Designing a nanobody against a DUF1905 domain

A phenylalanine on a β-strand, with a tryptophan and a second phenylalanine nearby, marks the site addressed here on a DUF1905 domain-containing protein from Actinomycetes. The binder is a nanobody (VHH) of 112 residues. Every structure and binding effect described here is computed, not measured.

Target sequence: MYSFTARVWEHEGAGAWHFLSVPEAVADEIEEKYGHRTTGFGAVKVRVRIGGSRWSTSLFPDKGRGTYVLPVKKAVRTAEGLADGSTAAVELEVAM

Starting nanobody: EVQLVESGGGLVQAGGSLRLSCVASGIDGNLEFIAWYRQPPGNERDWVATIIDGRIFYADSVKGRFTVSRDNAKNTLYLQMNSLEPEDTATYYCWDELREIWGQGTLVTVSS

Here is the predicted structure of the unmutated complex.
């Protein structure tokens, strides 16, 4: 179980999808415990909570940002009032 | 009823190429969050690549060799696999994250 805050950001300005970046310290801990395969980093399956919303998704490695990114689907954004620039309190659990 | 059907698998020599297709039927809308996974014989499913809207993520093991593309007019996801290695042998599945649907899989065998 990991808890942190992160800023929600919109991919490419015109896209329907938003993401948040996992803080480097949390991402490093997840990678150390769960992430490494013999061939490199892969996606990490997670269960996520933001506010009253709970759902399953994956963390995707984003080498350009040096961390994992978490996709935030429209249903969650609508339910929790999240937009580009919003700060979210995130709880996640690795589901592997 | 939504269904995903993979095709394009087969037997190929190491160093060769294959192109896989995943055709979606019965969907309302586009393939917004869709991925390729693979299951090597006797192993668990491993993530290969994901496309979310316009952003594509690759596993390190396939980056530079595999390319994902999508044709929304045909509701089809593609995986172009180049420079294939015996370690790429697996059943390849597509996965629609938002609809939580797996395809039936297509077998790729890479011989040395």
């Amino acid at each position: 179980m990991y808890s942190f805050t992160a800023r929600v950001w919109e991919h490419e300005g015109a896209g329907a999808w938003h993401f948040l970046s996992v803080p480097e310290a949390v991402a490093d801990e997840i990678e150390e415990k769960y992430g490494h395969r013999t061939t490199g980093f892969g996606a990490v399956k997670v269960r996520v909570r933001i506010g009253g919303s709970r759902w399953s998704t994956s963390l995707f490695p984003d080498k350009g940002r040096g961390t994992y990114v978490l996709p935030v689907k429209k249903a969650v954004r609508t339910a929790e009032g999240l937009a580009d620039g919003s700060t979210a309190a995130v709880e996640l659990e690795v589901a592997m | 009823e939504v269904q995903l059907v993979e095709s394009g698998g087969g037997l190929v020599q190491a160093g060769g190429s294959l192109r896989l297709s995943c055709v979606a039927s019965g969907i309302d809308g586009n393939l917004e969050f869709i991925a390729w996974y693979r299951q090597p014989p006797g192993n668990e499913r491993d993530w290969v690549a994901t496309i979310i809207d316009g952003r594509i993520f690759y596993a390190d093991s396939v980056k530079g060799r595999f390319t994902v593309s999508r044709d929304n007019a045909k509701n089809t996801l593609y995986l172009q696999m180049n420079s294939l290695e015996p370690e790429d042998t697996a059943t390849y599945y597509c996965w629609d994250e938002l609809r939580e649907i797996w395809g039936q899989g297509t077998l790729v065998t890479v011989s040395s």

Residues are numbered sequentially along each chain, not by an antibody scheme. In the starting model, the nanobody's F33 (CDR1), T50, I52 and F57 (CDR2) and W47 (framework) surround that phenylalanine, target F60. The nanobody's E32, F33, I52, D53 and L98 meet target W17, and its D60 forms a salt bridge with target K63. Mutations are all in the nanobody, and each variant is made from and compared with the incumbent, the best design so far.

W95E, in CDR3, is expected to help. The tryptophan has no steady contact with the target, whereas the glutamate forms a salt bridge with target K45. The nanobody's Y37 and E97 also engage that lysine, and E97 gains a hydrogen bond to the backbone of target S58, while nanobody D60 loses one to the backbone of target F41. A polar network around the positive charge probably accounts for the gain. This variant becomes the incumbent.

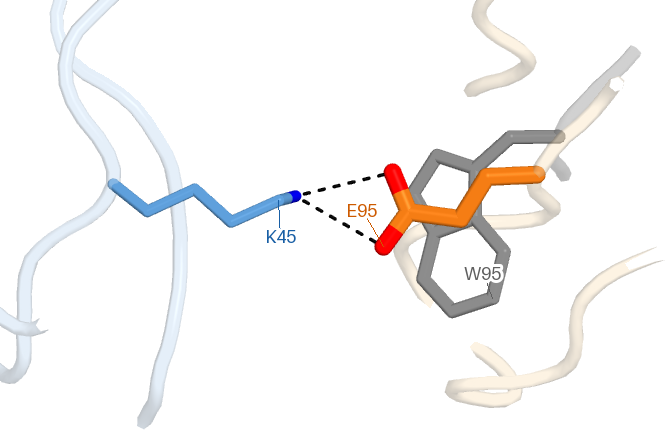
W95E beside target K45, with the old side chain in gray, the new one in orange and target residues in blue. Each close-up shows one of several predicted models, with close polar atoms joined by dashes; the text follows the consensus of the predictions, so the two can differ.

E32A in CDR1 with L98G in CDR3 has a strongly negative predicted effect. In the incumbent, L98 rests against target W17 and E32 only grazes it; the variant has no reliable bound pose. Stripping cover from the indole ring is a plausible cause, though the two mutations cannot be separated.

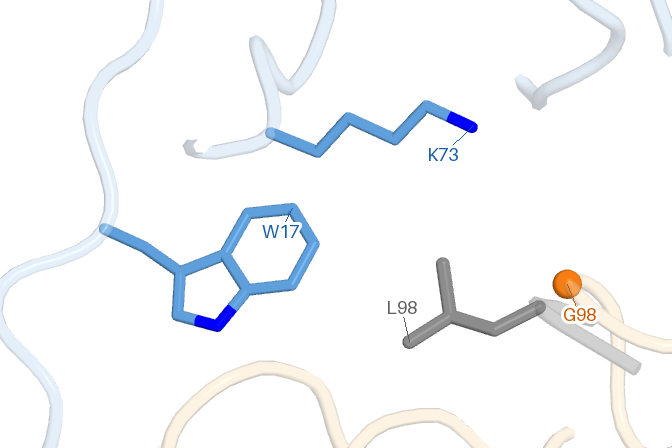
L98G near target W17 and K73, with the variant overlaid on the incumbent's pose.

The CDR2 pair D53N and F57A is predicted to bind far more weakly. D53 lies against target W17 and now hydrogen-bonds to the backbone of target G15, while F57 contacts target F19, F60 and V69. With both changed, the nanobody cannot be placed with confidence. Alanine would leave a large gap in the hydrophobic contact, but the asparagine may share the blame.

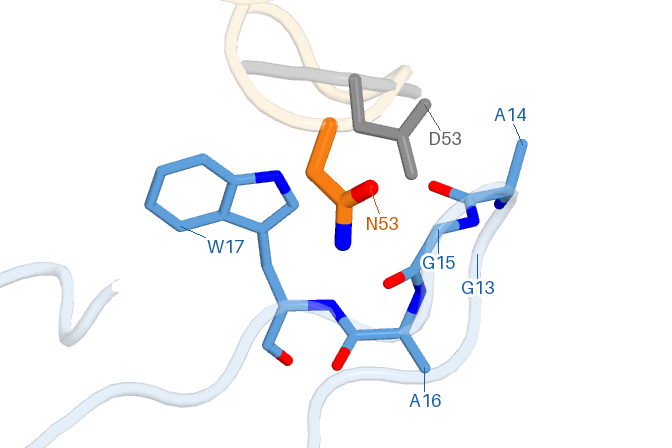
D53N by the target stretch from G13 to W17, superimposed on the incumbent's pose.

E95T, in CDR3, is expected to hurt badly. Threonine is short and neutral, so it cannot keep the salt bridge with target K45, and no convincing complex emerges. The lost bridge may not be the whole explanation, since the starting tryptophan also lacks it and still allows a pose.

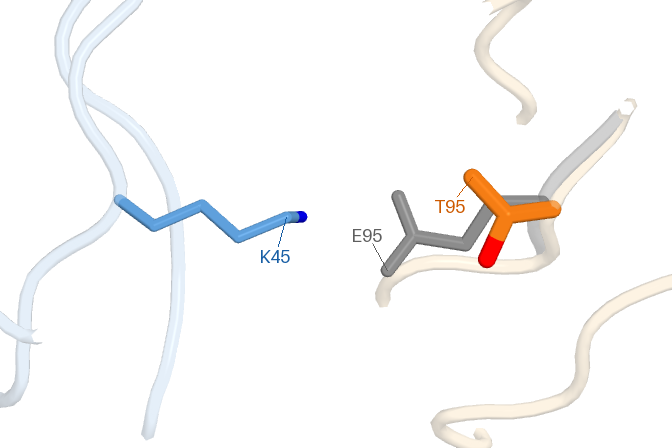
E95T and target K45, with the variant placed in the incumbent's pose.

With F57V in CDR2, the nanobody is expected to be a much weaker binder, and its position on the target becomes uncertain. Valine is hydrophobic, but probably too short to span target F19, F60 and V69 as the phenyl ring does.

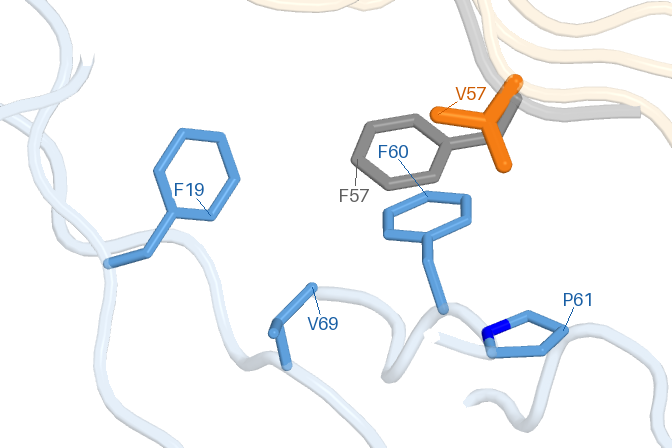
F57V facing target F19, F60, P61 and V69, overlaid on the incumbent's pose.

Combining I52F in CDR2 with E97L in CDR3 is predicted to weaken binding greatly. I52 fits among target W17, F19, F60 and P71, while E97 pairs with target K45 and hydrogen-bonds to target S58. The variant docks differently, with F52 against target F41, F60 and V69 and L97 against target F60. These new hydrophobic contacts apparently do not make up for the original arrangement, and either mutation could drive the shift.

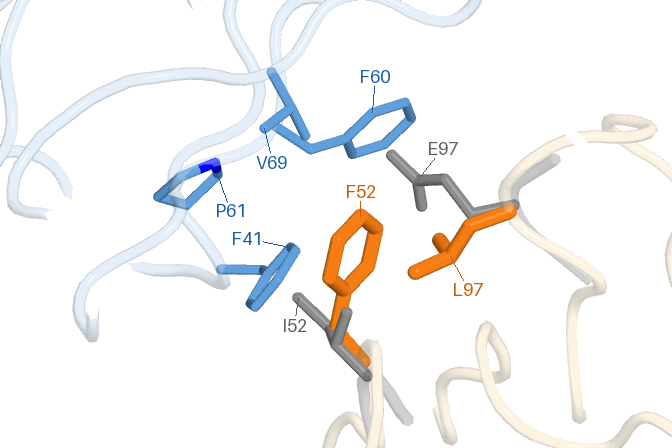
I52F and E97L with target F41, F60, P61 and V69, the incumbent being overlaid on the new pose.

For I52M alone, the predicted effect is sharply negative. The isoleucine's contacts with target W17, F19, F60 and P71 give way to a model with no dependable pose. Methionine is similar in size but unbranched and more flexible, which suggests that shape matters here as well as hydrophobicity.

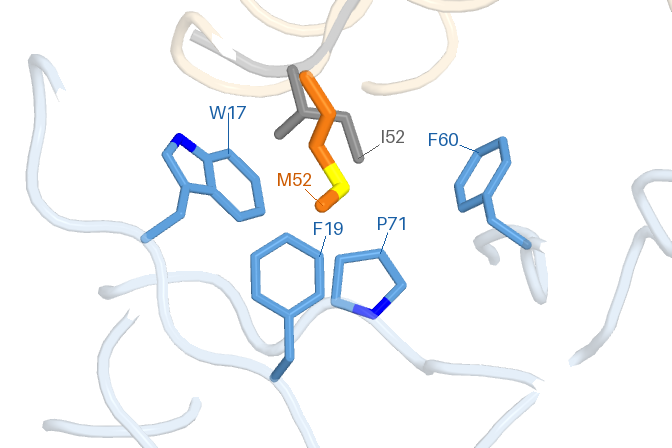
I52M among target W17, F19, F60 and P71, superimposed on the incumbent's pose.

D53Y, in CDR2, is expected to be a far weaker binder. The aspartate sits against target W17 and the backbone of target G15, and with tyrosine the complex is no longer modelled with confidence. The large ring may find too little room beside this target loop.

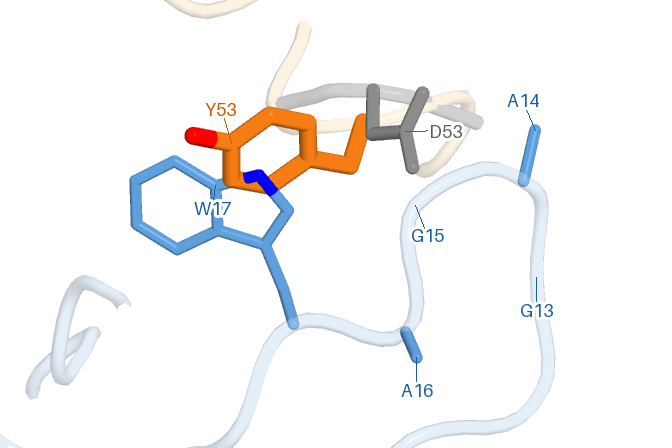
D53Y next to target residues G13 to W17, shown in the incumbent's pose.

R55V, also in CDR2, is predicted to bind more tightly. Arginine and valine both rest against target H11, and the arginine's starting salt bridge with target D62 is already absent in the incumbent. The contacts therefore do not explain the gain, although a compact side chain may cost less to hold still. The new incumbent carries W95E and R55V.

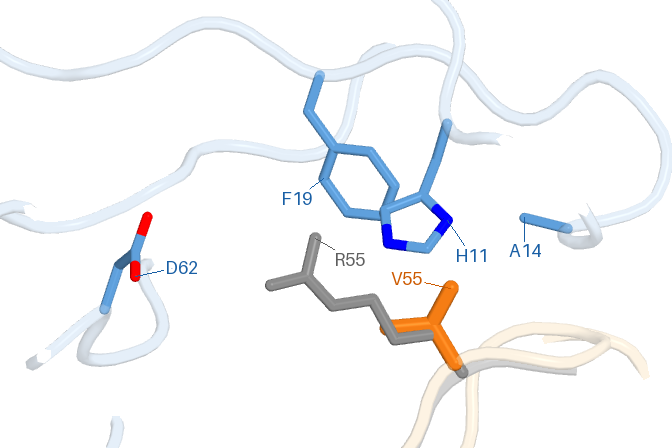
R55V with target H11, A14, F19 and D62.

The charge reversal E95R in CDR3 is expected to hurt severely. It replaces the salt-bridge partner of target K45 with another positive group, and no trustworthy pose remains. Repulsion is a likely contributor.

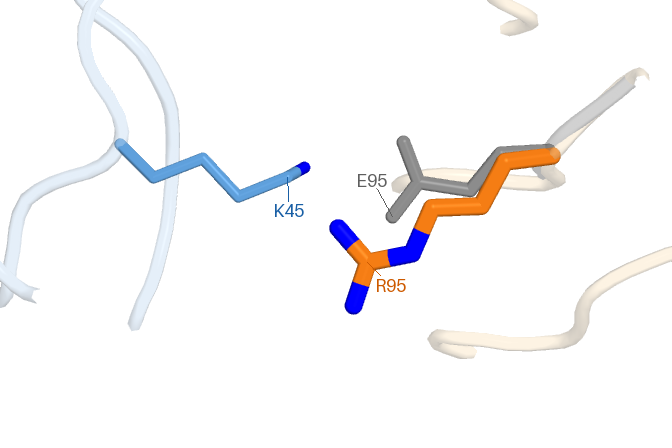
E95R opposite target K45, overlaid on the incumbent's pose.

F33N in CDR1 together with I52M in CDR2 gives a large negative predicted effect. F33 contacts target W17, F60 and P71, whereas the asparagine has no steady partner. M52 keeps target F19, F60 and P71 but loses target W17, as does nanobody L98, and a new contact between nanobody D46 and target T39 evidently does not compensate. I52M fares very poorly alone, so the cost of F33N is unclear, as is the reason this pair retains a pose.

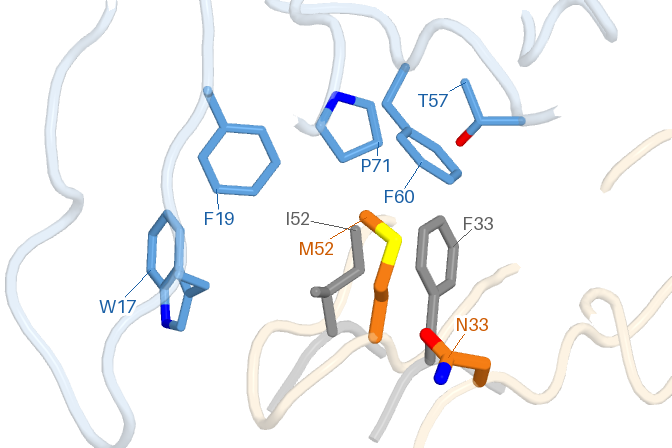
I52M and F33N with target W17, F19, T57, F60 and P71.

F33L by itself is expected to be a weaker binder. Leucine still touches target W17 but no longer reaches target F60 or P71. The broad aromatic ring seems to be what lets this CDR1 position bridge them.

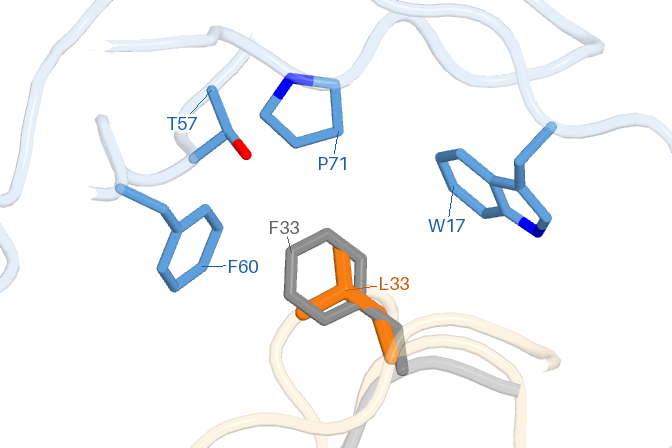
F33L near target W17, T57, F60 and P71.

F57Y, in CDR2, is predicted to bind much more weakly. Only a hydroxyl is added to the ring that contacts target F19, F60 and V69, yet the model no longer settles on a pose. The hydroxyl may clash, or be buried without a hydrogen-bond partner.

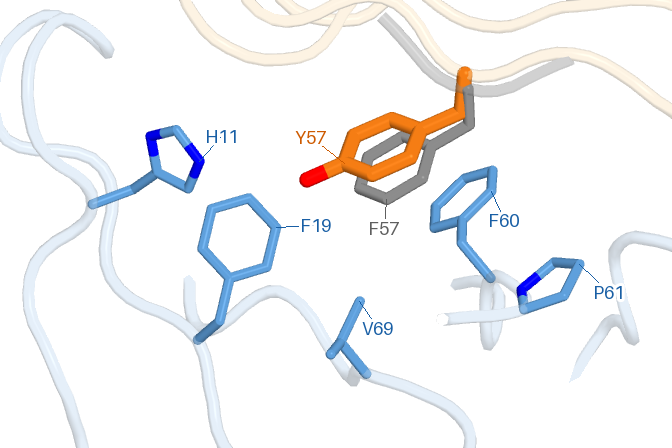
F57Y with target H11, F19, F60, P61 and V69, superimposed on the incumbent's pose.

The predicted effect of I56T in CDR2 with E97D in CDR3 is negative. Neither residue at 56 makes steady contact with the target. E97 now has a salt bridge with target K45 and hydrogen bonds to target T57 and S58, while the aspartate only brushes these residues and target S56. Being one carbon shorter probably leaves the charge out of reach, though an indirect effect of I56T cannot be excluded.

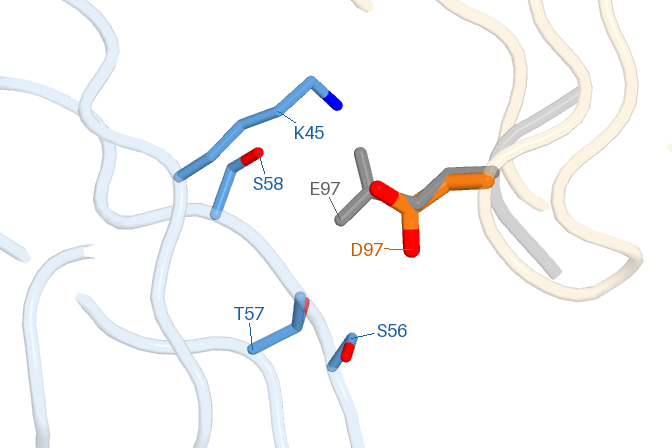
E97D alongside target K45, S56, T57 and S58.

I52S, in CDR2, is expected to hurt a great deal. A small polar serine presumably cannot fill the space that isoleucine occupies among target W17, F19, F60 and P71, and the variant has no well-defined docking.

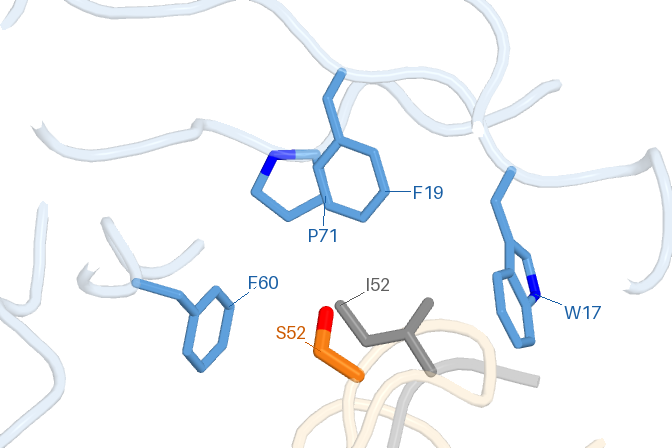
I52S amid target W17, F19, F60 and P71.

With F57M in CDR2, the nanobody is predicted to bind more weakly. Methionine keeps the contact with target F60 but gives up those with target F19 and V69. The penalty is milder than for valine or tyrosine, perhaps because a long, flexible, nonpolar chain can partly stand in for the ring.

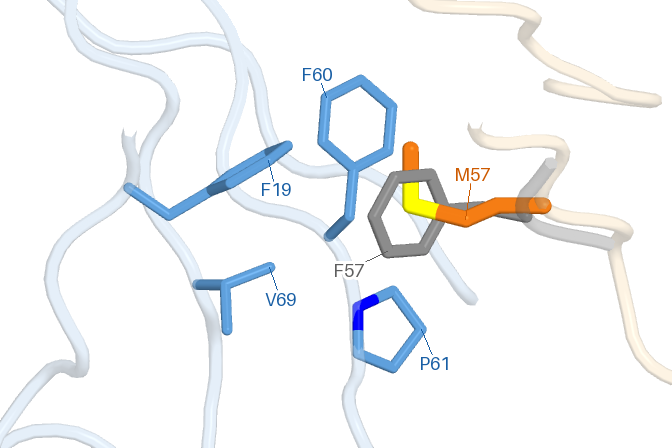
F57M with target F19, F60, P61 and V69.

E97L on its own is expected to be a much weaker binder. Leucine can make neither the salt bridge with target K45 nor the side-chain hydrogen bonds to target T57 and S58, and no credible pose is found. This part of the target appears to need a polar partner in CDR3.

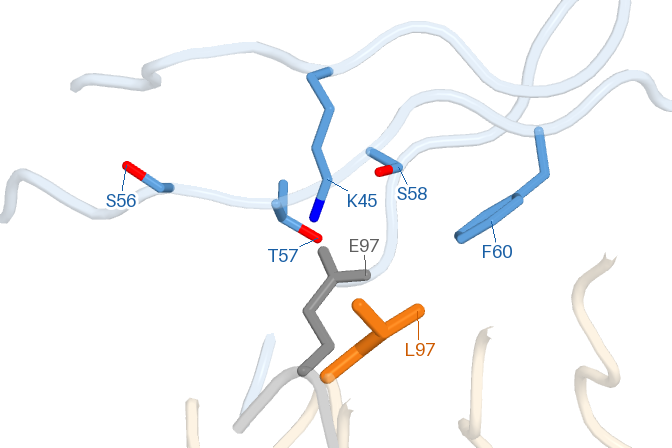
E97L by target K45, S56, T57, S58 and F60.

For D53G in CDR2 with E100Y in CDR3, the predicted effect is positive. E100 has no steady target contact, whereas the tyrosine lies against target S56 and hydrogen-bonds to its backbone. Glycine only grazes target W17, where the aspartate made fuller contact, and nanobody E97 loses its packing against target T57 and its bond to the backbone of target S58. The tyrosine's added contact is a plausible source of the gain, but neither mutation is tested alone. Both join W95E and R55V in the incumbent.

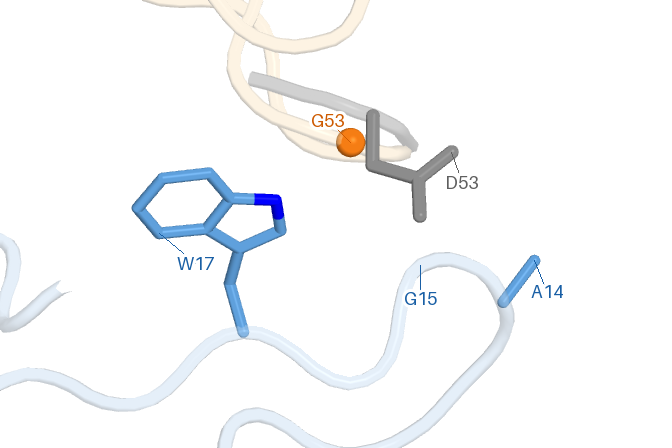
D53G beside target A14, G15 and W17.

G53R, in CDR2, is predicted to weaken binding drastically. Glycine makes only glancing contact with target W17, and with arginine the nanobody has no reliable placement. As with tyrosine, bulk beside this loop is a possible cause.

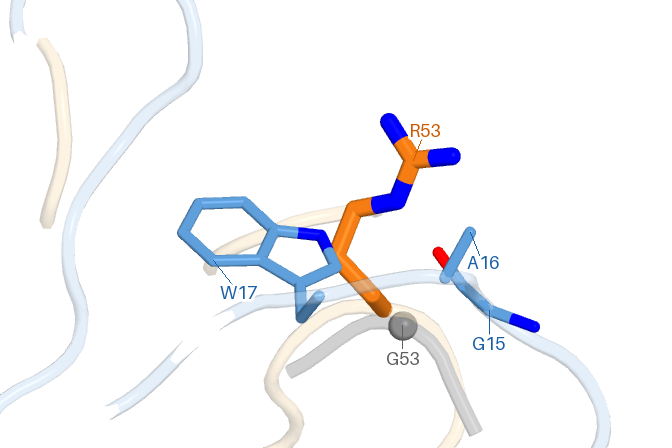
G53R near target G15, A16 and W17, overlaid on the incumbent's pose.

The best design overall carries D53G, R55V, W95E and E100Y. It is predicted to bind far more tightly than the starting nanobody, and its interface is modelled with confidence.

Final nanobody: EVQLVESGGGLVQAGGSLRLSCVASGIDGNLEFIAWYRQPPGNERDWVATIIGGVIFYADSVKGRFTVSRDNAKNTLYLQMNSLEPEDTATYYCEDELRYIWGQGTLVTVSS

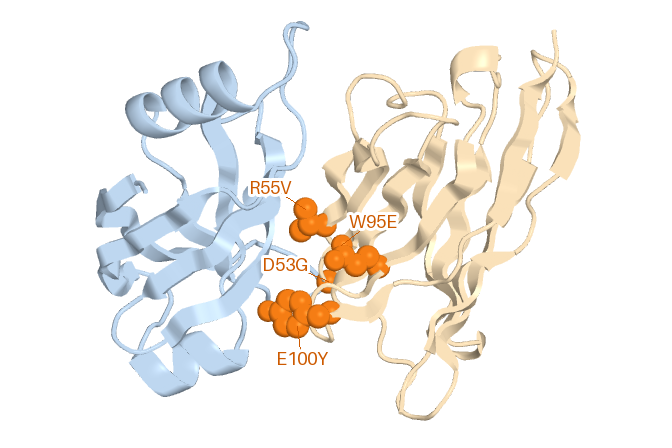
The final complex, with the target in pale blue, the nanobody in pale orange and the side chains that differ from the start as orange spheres.

The predictions favor a closely fitted nonpolar surface over target F60, W17, F19, V69 and P71. On the nanobody this means phenylalanine at 33, isoleucine at 52 and phenylalanine at 57; every replacement tried at these positions, even a conservative one, belongs to a variant expected to bind more weakly. Nanobody W47 and T50 also cover target F60, and E32 and L98 flank target W17, though none of these is tested singly.

At target K45 and the neighboring S56 to S58 strand, the models prefer glutamates at nanobody positions 95 and 97, with Y37 and W102 lying against the lysine. Toward the edges, they favor valine over arginine at 55, and glycine at 53 combined with tyrosine at 100. They argue against a neutral or positive residue at 95, a hydrophobic or probably a shorter one at 97, a bulky one at 53, and changes of size or shape at 33, 52 and 57.